Nanobody variants against a cupin domain

The target is a cupin type-2 domain-containing protein.

Target sequence: MGDTSVKKVESRHSPKGEMGQKYLASGVRVAMRLWEDEPPAEAKPASTRDYETVGFVLKGRAELHLEGQTILLNPGDSWLVPRGASHTYKILETFSAVEATSPVSSAHGRDEHEAPKGAKA

Starting nanobody binder: EVQLVESGGGLVQPGGSLRLSCAASGFTFSSNAMSWVRQAPGKGLEWIGRIYIFGFAYENPSLKSLVTISRDNSKNTLYLQMNSLRAEDTATYYCAKPGGSVVVRPDSIDGLDYWGQGTTVTVSS

This is the structural model for those sequences.
């Protein structure tokens, strides 16, 4: 008779990343991050990541500034940040969202910052 | 007004090389992703590649190492280097930029709202 263990991560105990997001559940190829009640703020300098991100807005409002586009994010919206795209966010109203990344983003308070370079698709 | 002007097309023999240019004006080139797309006679649009503002590029795998996309932000110019050209590479070549409010996959031609007039490449003996 074997035991079955539950795989769960409680957000209140999750480590925070460089941009303040909490790291949630992580698989081999996909990991989740949480934006929890981020206050209104101007956009930080744009950066790139060596992973793709999709997100879903829980509450509040933000702008995604990506490669010359400005995308308004409202509750219930989902968005995409392609790997290698220069992007940043401007928080308009206290903002909460969940993100998933592939491949797995850096865990426990660290995301890598890379200069843009050619893609190997 | 956004303007994109391709140049550098012409007649080239099979196996030859050609470098296309796209001169951009009417917008901040260095803040925008850019794409190359082609259309062979009687065929649909075929995505060639997309390049982001710091040079990170996606290129169509079916074009292998035949194409290299680059940009010079100081000259507001996008480039397409083509090597080992074949008859099936005969097409009109377009540069394009996104203008929509939706971010799409790098290999998509959706959301490319601004297109140049194109430059024609003919690969023939």
């Amino acid at each position: 008779m074997g035991d079955t263990s539950v795989k769960k991560v409680e957000s209140r105990h999750s480590p925070k990343g460089e941009m303040g997001q909490k790291y949630l559940a992580s698989g081999v190829r996909v990991a989740m991050r949480l934006w929890e009640d981020e206050p209104p703020a101007e956009a930080k300098p744009a950066s790139t990541r060596d992973y793709e991100t999709v997100g879903f807005v829980l509450k509040g409002r933000a702008e995604l500034h990506l490669e010359g586009q400005t995308i308004l994010l409202n509750p219930g919206d989902s968005w995409l940040v392609p790997r290698g795209a220069s992007h940043t966010y401007k928080i308009l109203e206290t903002f909460s969202a969940v993100e998933a990344t592939s491949p797995v983003s850096s865990a426990h308070g660290r995301d890598e910052h890379e200069a843009p370079k050619g893609a190997k698709a | 007004e956004v303007q994109l002007v391709e140049s550098g097309g012409g007649l080239v023999q099979p196996g030859g090389s050609l470098r296309l240019s796209c001169a951009a004006s009417g917008f901040t080139f260095s803040s925008n992703a850019m794409s190359w797309v082609r259309q062979a006679p009687g065929k649909g649009l075929e995505w060639i590649g997309r390049i982001y503002i710091f040079g990170f590029a996606y290129e169509n795998p079916s074009l292998k190492s035949l194409v290299t996309i680059s940009r010079d932000n100081s000259k507001n110019t996008l480039y397409l280097q083509m090597n080992s050209l074949r008859a099936e590479d005969t097409a009109t070549y377009y540069c394009a930029k996104p203008g929509g409010s939706v971010v799409v996959r790098p290999d998509s031609i959706d959301g490319l709202d601004y297109w140049g007039q194109g430059t024609t490449v003919t690969v023939s003996s």

Every structure and outcome described here is a computed prediction, and none comes from an experiment.

Round 1 makes the edit F56→V in the binder's CDR2, where the phenylalanine rests against target loop residues R83 and G84. What happens when that ring gives way to a small branched side chain?

Prediction: Predicted binding is improved over the start, and this variant becomes the current lead. V56 keeps the contact with target G84 but gives up R83. A large ring appears unnecessary here, though the contacts alone do not explain the gain.

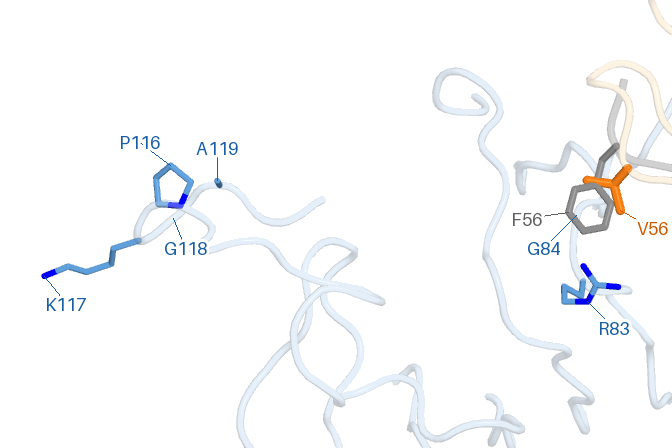
F56→V near target R83, G84 and P116 to A119, with the old side chain gray, the new one orange and target residues blue. Each close-up shows one of several predicted models, with close polar atoms joined by dashes; only those that persist from model to model count as bonds in the text.

Round 2 moves to CDR3 with P98→E + S101→G. Binder P98 lies against target Q69, while S101 only grazes target T70 and I71. How does the loop take these changes?

Prediction: Predicted binding is sharply reduced, and the pair is dropped. The binder has no reliable placement, so no new contacts can be read. Losing a proline and gaining a glycine may loosen the loop, but neither edit is tested alone.

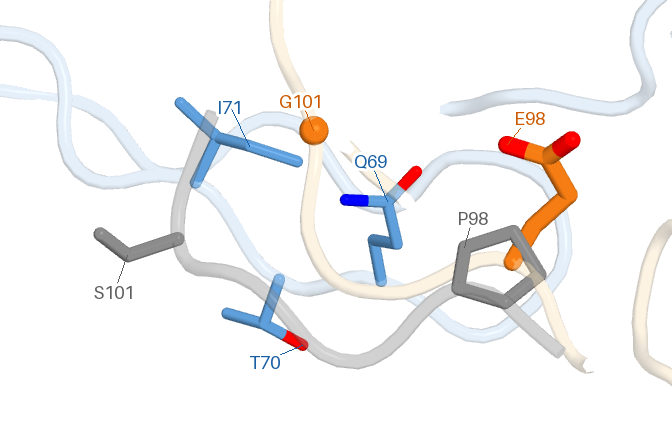
P98→E + S101→G, overlaid on the earlier pose, beside target Q69, T70 and I71.

In round 3 the edit is R105→D, at a CDR3 arginine that just brushes target L80. What does reversing its charge do?

Prediction: The current lead stays, because predicted binding is greatly reduced and the binder's position becomes uncertain. So faint a contact does not explain the loss. The arginine may instead support the loop's shape or the binder's charge balance.

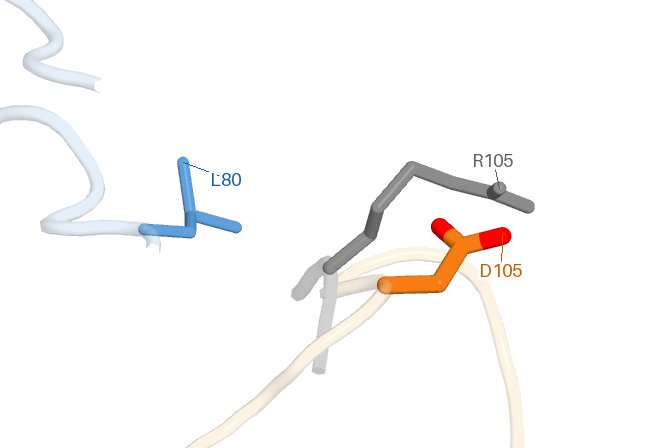
R105→D, superimposed on the earlier pose, near target L80.

Round 4 tries Y58→H in CDR2, where the tyrosine hydrogen bonds to the backbone of target R83. How does a smaller polar ring compare?

Prediction: Predicted binding is much reduced, with no dependable bound arrangement, and Y58 is kept. Histidine can form hydrogen bonds, but it probably cannot place a donor where the tyrosine hydroxyl reaches.

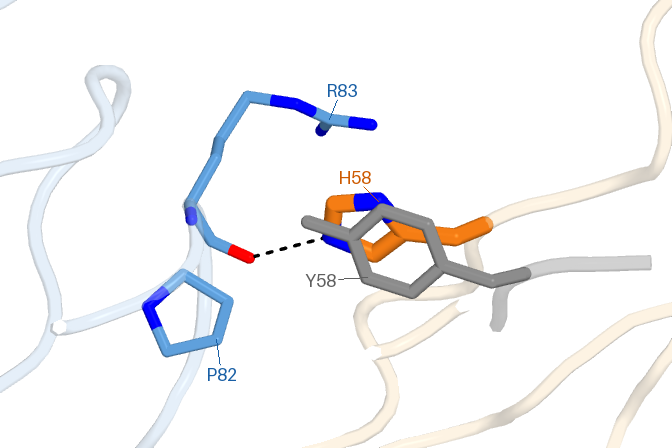
Y58→H beside target P82 and R83.

Round 5 combines Y58→W + R105→L, replacing the binder's hydrogen bond donor to target R83 and its light contact with target L80. What comes of making both positions more hydrophobic?

Prediction: The pair is set aside, with predicted binding strongly reduced and no trustworthy complex to inspect. Tryptophan, like histidine, lacks the tyrosine hydroxyl, although this round cannot divide the loss between the two edits.

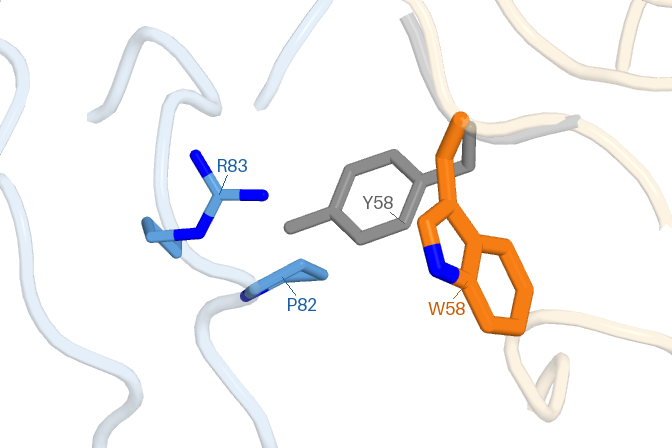
Y58→W, overlaid on the earlier pose, with target P82 and R83.

Round 6 makes F54→W in CDR2. In the current lead, this phenylalanine sits against target loop residues T48 and S86. Does a larger ring suit the spot?

Prediction: Predicted binding is reduced by a wide margin, and the edit is discarded. No clear binding mode emerges. The broader indole may be hard to fit between these target loops.

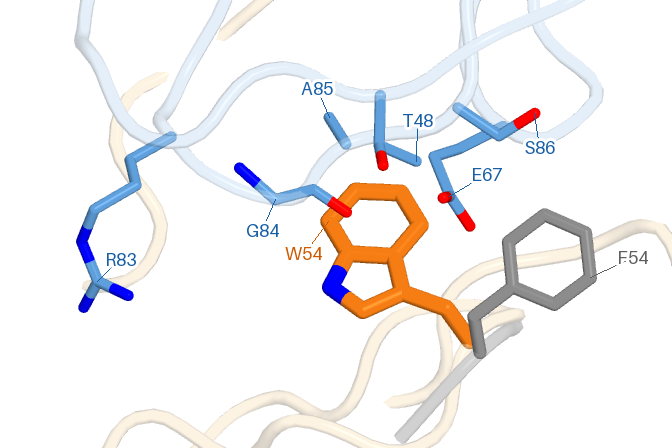
F54→W, laid over the earlier pose, among target T48, E67 and R83 to S86.

Round 7 tests Y52→F. This CDR2 tyrosine nestles against target E67, P82, G84 and A85. What follows from removing only its hydroxyl?

Prediction: Predicted binding is severely reduced, so Y52 remains. The variant cannot be placed with confidence. The hydroxyl may serve a polar role or help orient the ring, though the tyrosine's packing contacts do not reveal which.

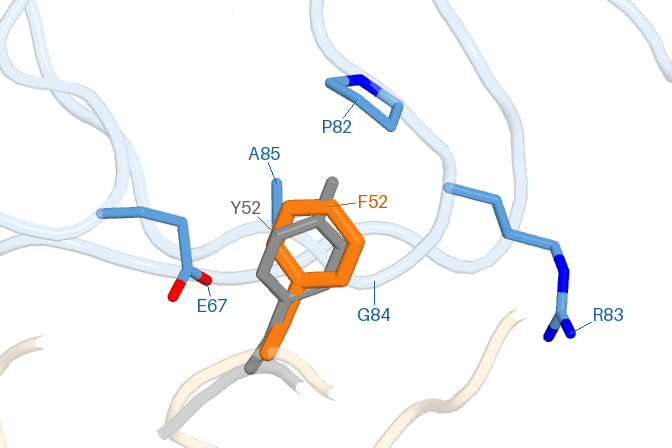
Y52→F with target E67 and P82 to A85.

Round 8 takes R105→L by itself. The binder's arginine lies at the edge of contact with target L80, so how does one leucine fare near another?

Prediction: Predicted binding is again greatly reduced, with no settled pose, and R105 is retained. Both an acidic and a hydrophobic replacement fare badly, which suggests that arginine's charge or long polar reach matters. This edit alone could also account for the loss in round 5.

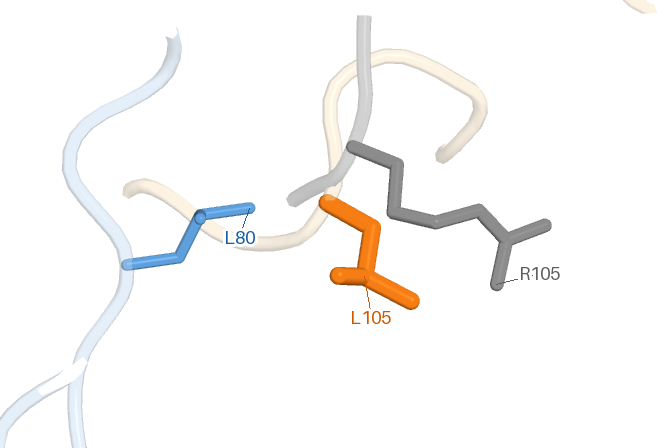
R105→L next to target L80.

Round 9 brings G100→S + V102→N. Both CDR3 residues hydrogen bond through their backbones to target Q69. What is the effect of giving them polar side chains?

Prediction: Neither edit is kept, as predicted binding is steeply reduced and the docking becomes unreliable. Backbone bonds depend on loop shape, and glycine allows angles that other residues resist. A distorted loop is plausible, but either edit could be responsible.

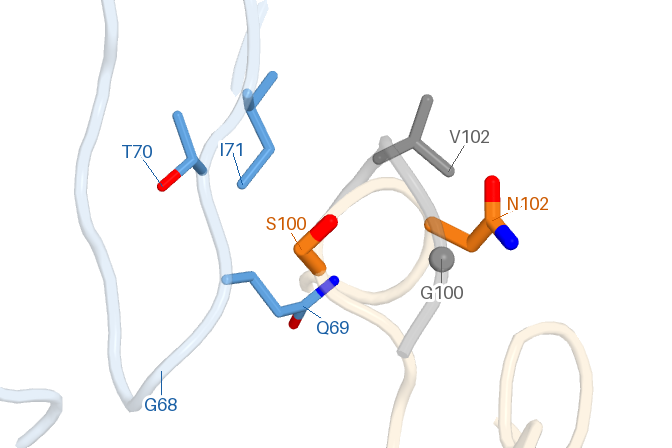
G100→S + V102→N, superimposed on the earlier pose, along target G68 to I71.

Round 10 makes I53→S in CDR2. The isoleucine leans on target E67 and S86, and its backbone hydrogen bonds to E67. How does a small hydroxyl side chain do here?

Prediction: Predicted binding is improved, and S53 joins V56 in the current lead. Serine gives up the packing but keeps the backbone bond and adds a side-chain hydrogen bond to target E67. A hydroxyl probably suits that carboxylate better than a hydrocarbon does.

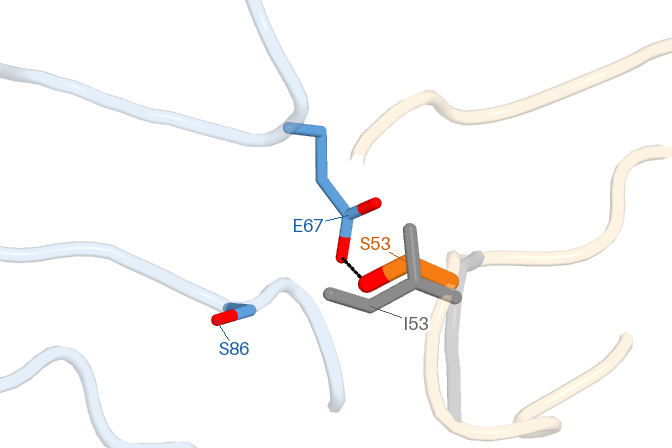
I53→S beside target E67 and S86.

Round 11 turns to CDR1 with N32→Y + A33→S. Binder N32 skims target E67 and G68, while A33 presses against E67 and bonds to it through the backbone. What does enlarging both residues do?

Prediction: Predicted binding is heavily reduced, leaving the current lead in place. No credible pose is available to show new contacts. The added bulk may crowd the approach to target E67, though the two effects cannot be separated.

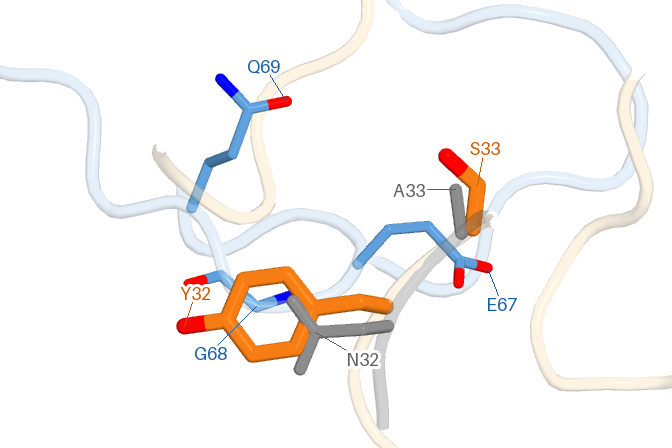
N32→Y + A33→S, overlaid on the earlier pose, near target E67, G68 and Q69.

Round 12 pairs G100→N + V104→F in CDR3. The glycine's backbone bonds to target Q69, and the valine lightly touches target L80 and P82. How does the interface respond to larger side chains?

Prediction: With predicted binding far reduced, both edits are dropped. N100 only grazes target Q69, and F104 scarcely reaches target I71 and L80. Binder V102 also loses its bond to Q69, and V103 its packing against target L66 and I71, suggesting that the disturbance spreads along the loop.

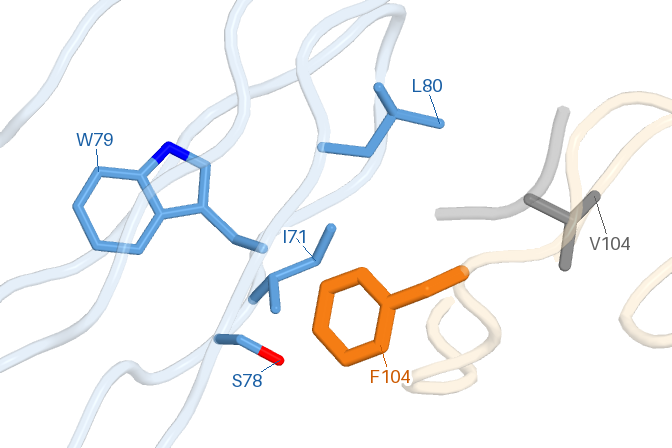
V104→F with target I71, S78, W79 and L80.

Round 13 offers S31→N + G100→P. Binder S31, in CDR1, shares a backbone-to-backbone hydrogen bond with target G68, and binder G100 bonds to target Q69. What happens with an amide at one site and a rigid ring at the other?

Prediction: Predicted binding is sharply reduced, and the current lead holds. N31 preserves its bond, but P100 merely brushes target Q69 and T70. Packing is also lost between binder Y58 and target R83, and between binder V103 and target L66 and P82. Proline, which has no backbone NH, is the likelier cause, though it is not tested alone.

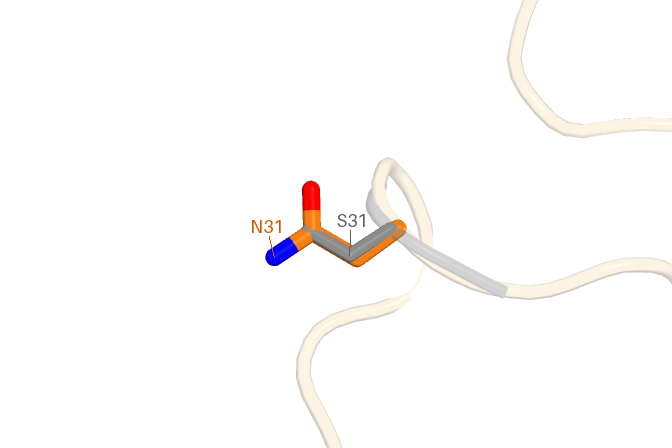
S31→N, with no target residue close enough to be drawn.

Round 14 makes Y52→N, at the binder ring that covers target E67, P82, G84 and A85. Is a short polar side chain a better or worse match?

Prediction: Predicted binding is much reduced, the pose is uncertain, and tyrosine stays. Asparagine offers polarity without a ring, while phenylalanine offers the reverse. Together they suggest that this position needs both.

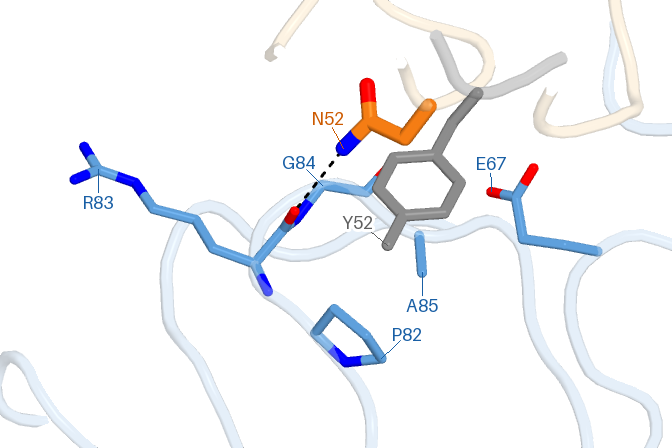
Y52→N among target E67 and P82 to A85.

Round 15 applies S31→G + A33→G to CDR1. The serine's backbone bonds to target G68, and the alanine both bonds to and rests on target E67. What if both side chains go?

Prediction: Predicted binding is reduced, though less severely than in the previous round, and the pair is not kept. The binder adopts a different pose. G33 makes backbone hydrogen bonds with target E67 but lacks alanine's packing, while G31 only skims target E67, G68 and S86. Extra flexibility may let the loop settle differently.

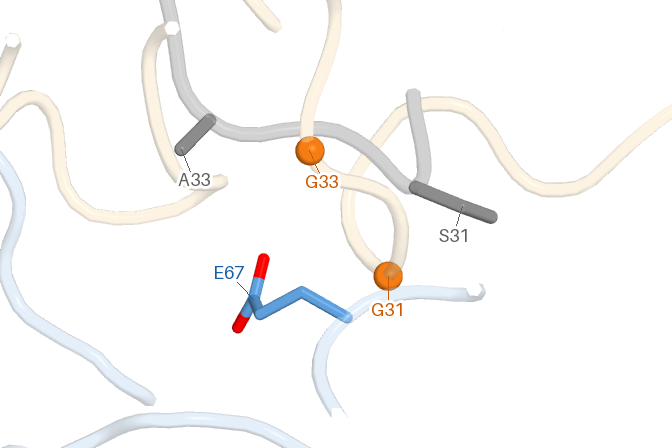
S31→G + A33→G near target E67.

Round 16 joins S31→G + F54→K. Binder S31 has its backbone bond to target G68, and F54 now lies against target S86, P116 and K117. How do glycine and lysine fare together?

Prediction: Predicted binding is improved, and both edits enter the current lead. G31 keeps the bond to target G68, while K54 rests against target T48. Flexible lysine may fit here more easily than either aromatic ring, but neither edit can take the credit alone.

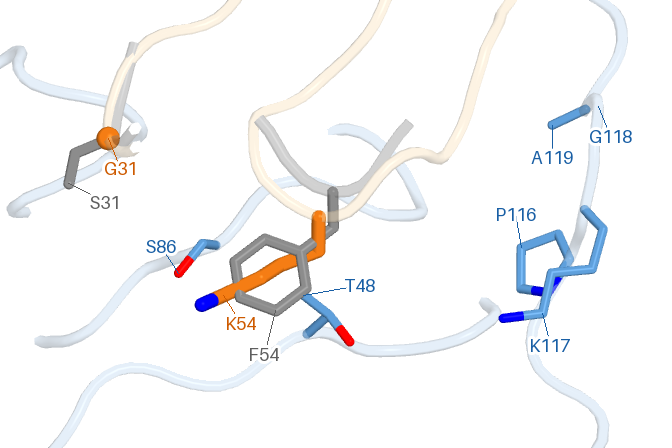
S31→G + F54→K with target T48, S86 and P116 to A119.

Round 17 tries Y52→E. The binder's tyrosine still contacts target E67, P82, G84 and A85. What does an acidic side chain do in its place?

Prediction: The edit is rejected, with predicted binding greatly reduced and no reliable placement. Like the other replacements here, glutamate lacks the combination of ring and hydroxyl, and it may also repel target E67.

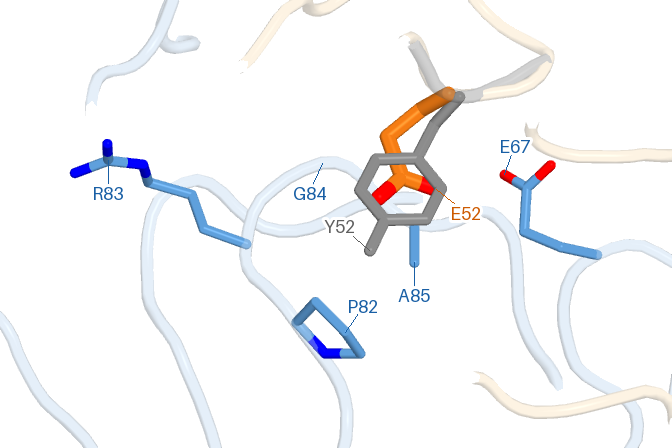
Y52→E, laid over the earlier pose, beside target E67 and P82 to A85.

The best design of the series is that of round 16, carrying S31→G + I53→S + F54→K + F56→V. Its predicted binding is greatly improved over the start, and its interface is modelled with confidence.

Final sequence: EVQLVESGGGLVQPGGSLRLSCAASGFTFSGNAMSWVRQAPGKGLEWIGRIYSKGVAYENPSLKSLVTISRDNSKNTLYLQMNSLRAEDTATYYCAKPGGSVVVRPDSIDGLDYWGQGTTVTVSS

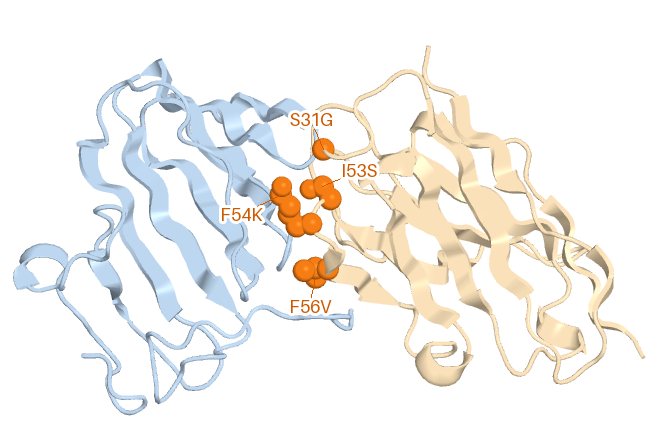
The whole final complex, with the target pale blue, the binder pale orange and side chains that differ from the start as orange spheres.

What, then, does this target want from a binder? The predictions favor hydrogen bonds to its E67, G68 and Q69. Target E67 takes them from the backbones of binder A33 and S53 and from a small hydroxyl side chain at 53. Target G68 pairs with the backbone of binder G31, and target Q69 with the backbones of binder G99, G100 and V102.

Around these bonds, the favored binder has tyrosines at 52 and 58 against the target loop from P82 to A85. Its hydrophobic V103 covers target L66, I71, L80 and P82, and its P106 also meets P82. A compact valine suits binder position 56, next to a backbone bond between binder A57 and target A119. Lysine at binder position 54 is favored in company with G31.

The predictions argue against replacing binder Y52 or Y58, putting tryptophan at 54, or exchanging R105, however little it touches the target. They also disfavor every paired edit tried in CDR3, including all those that remove G100, and both pairs that alter A33. Keeping those loop shapes appears to matter alongside the choice of side chains that face the target.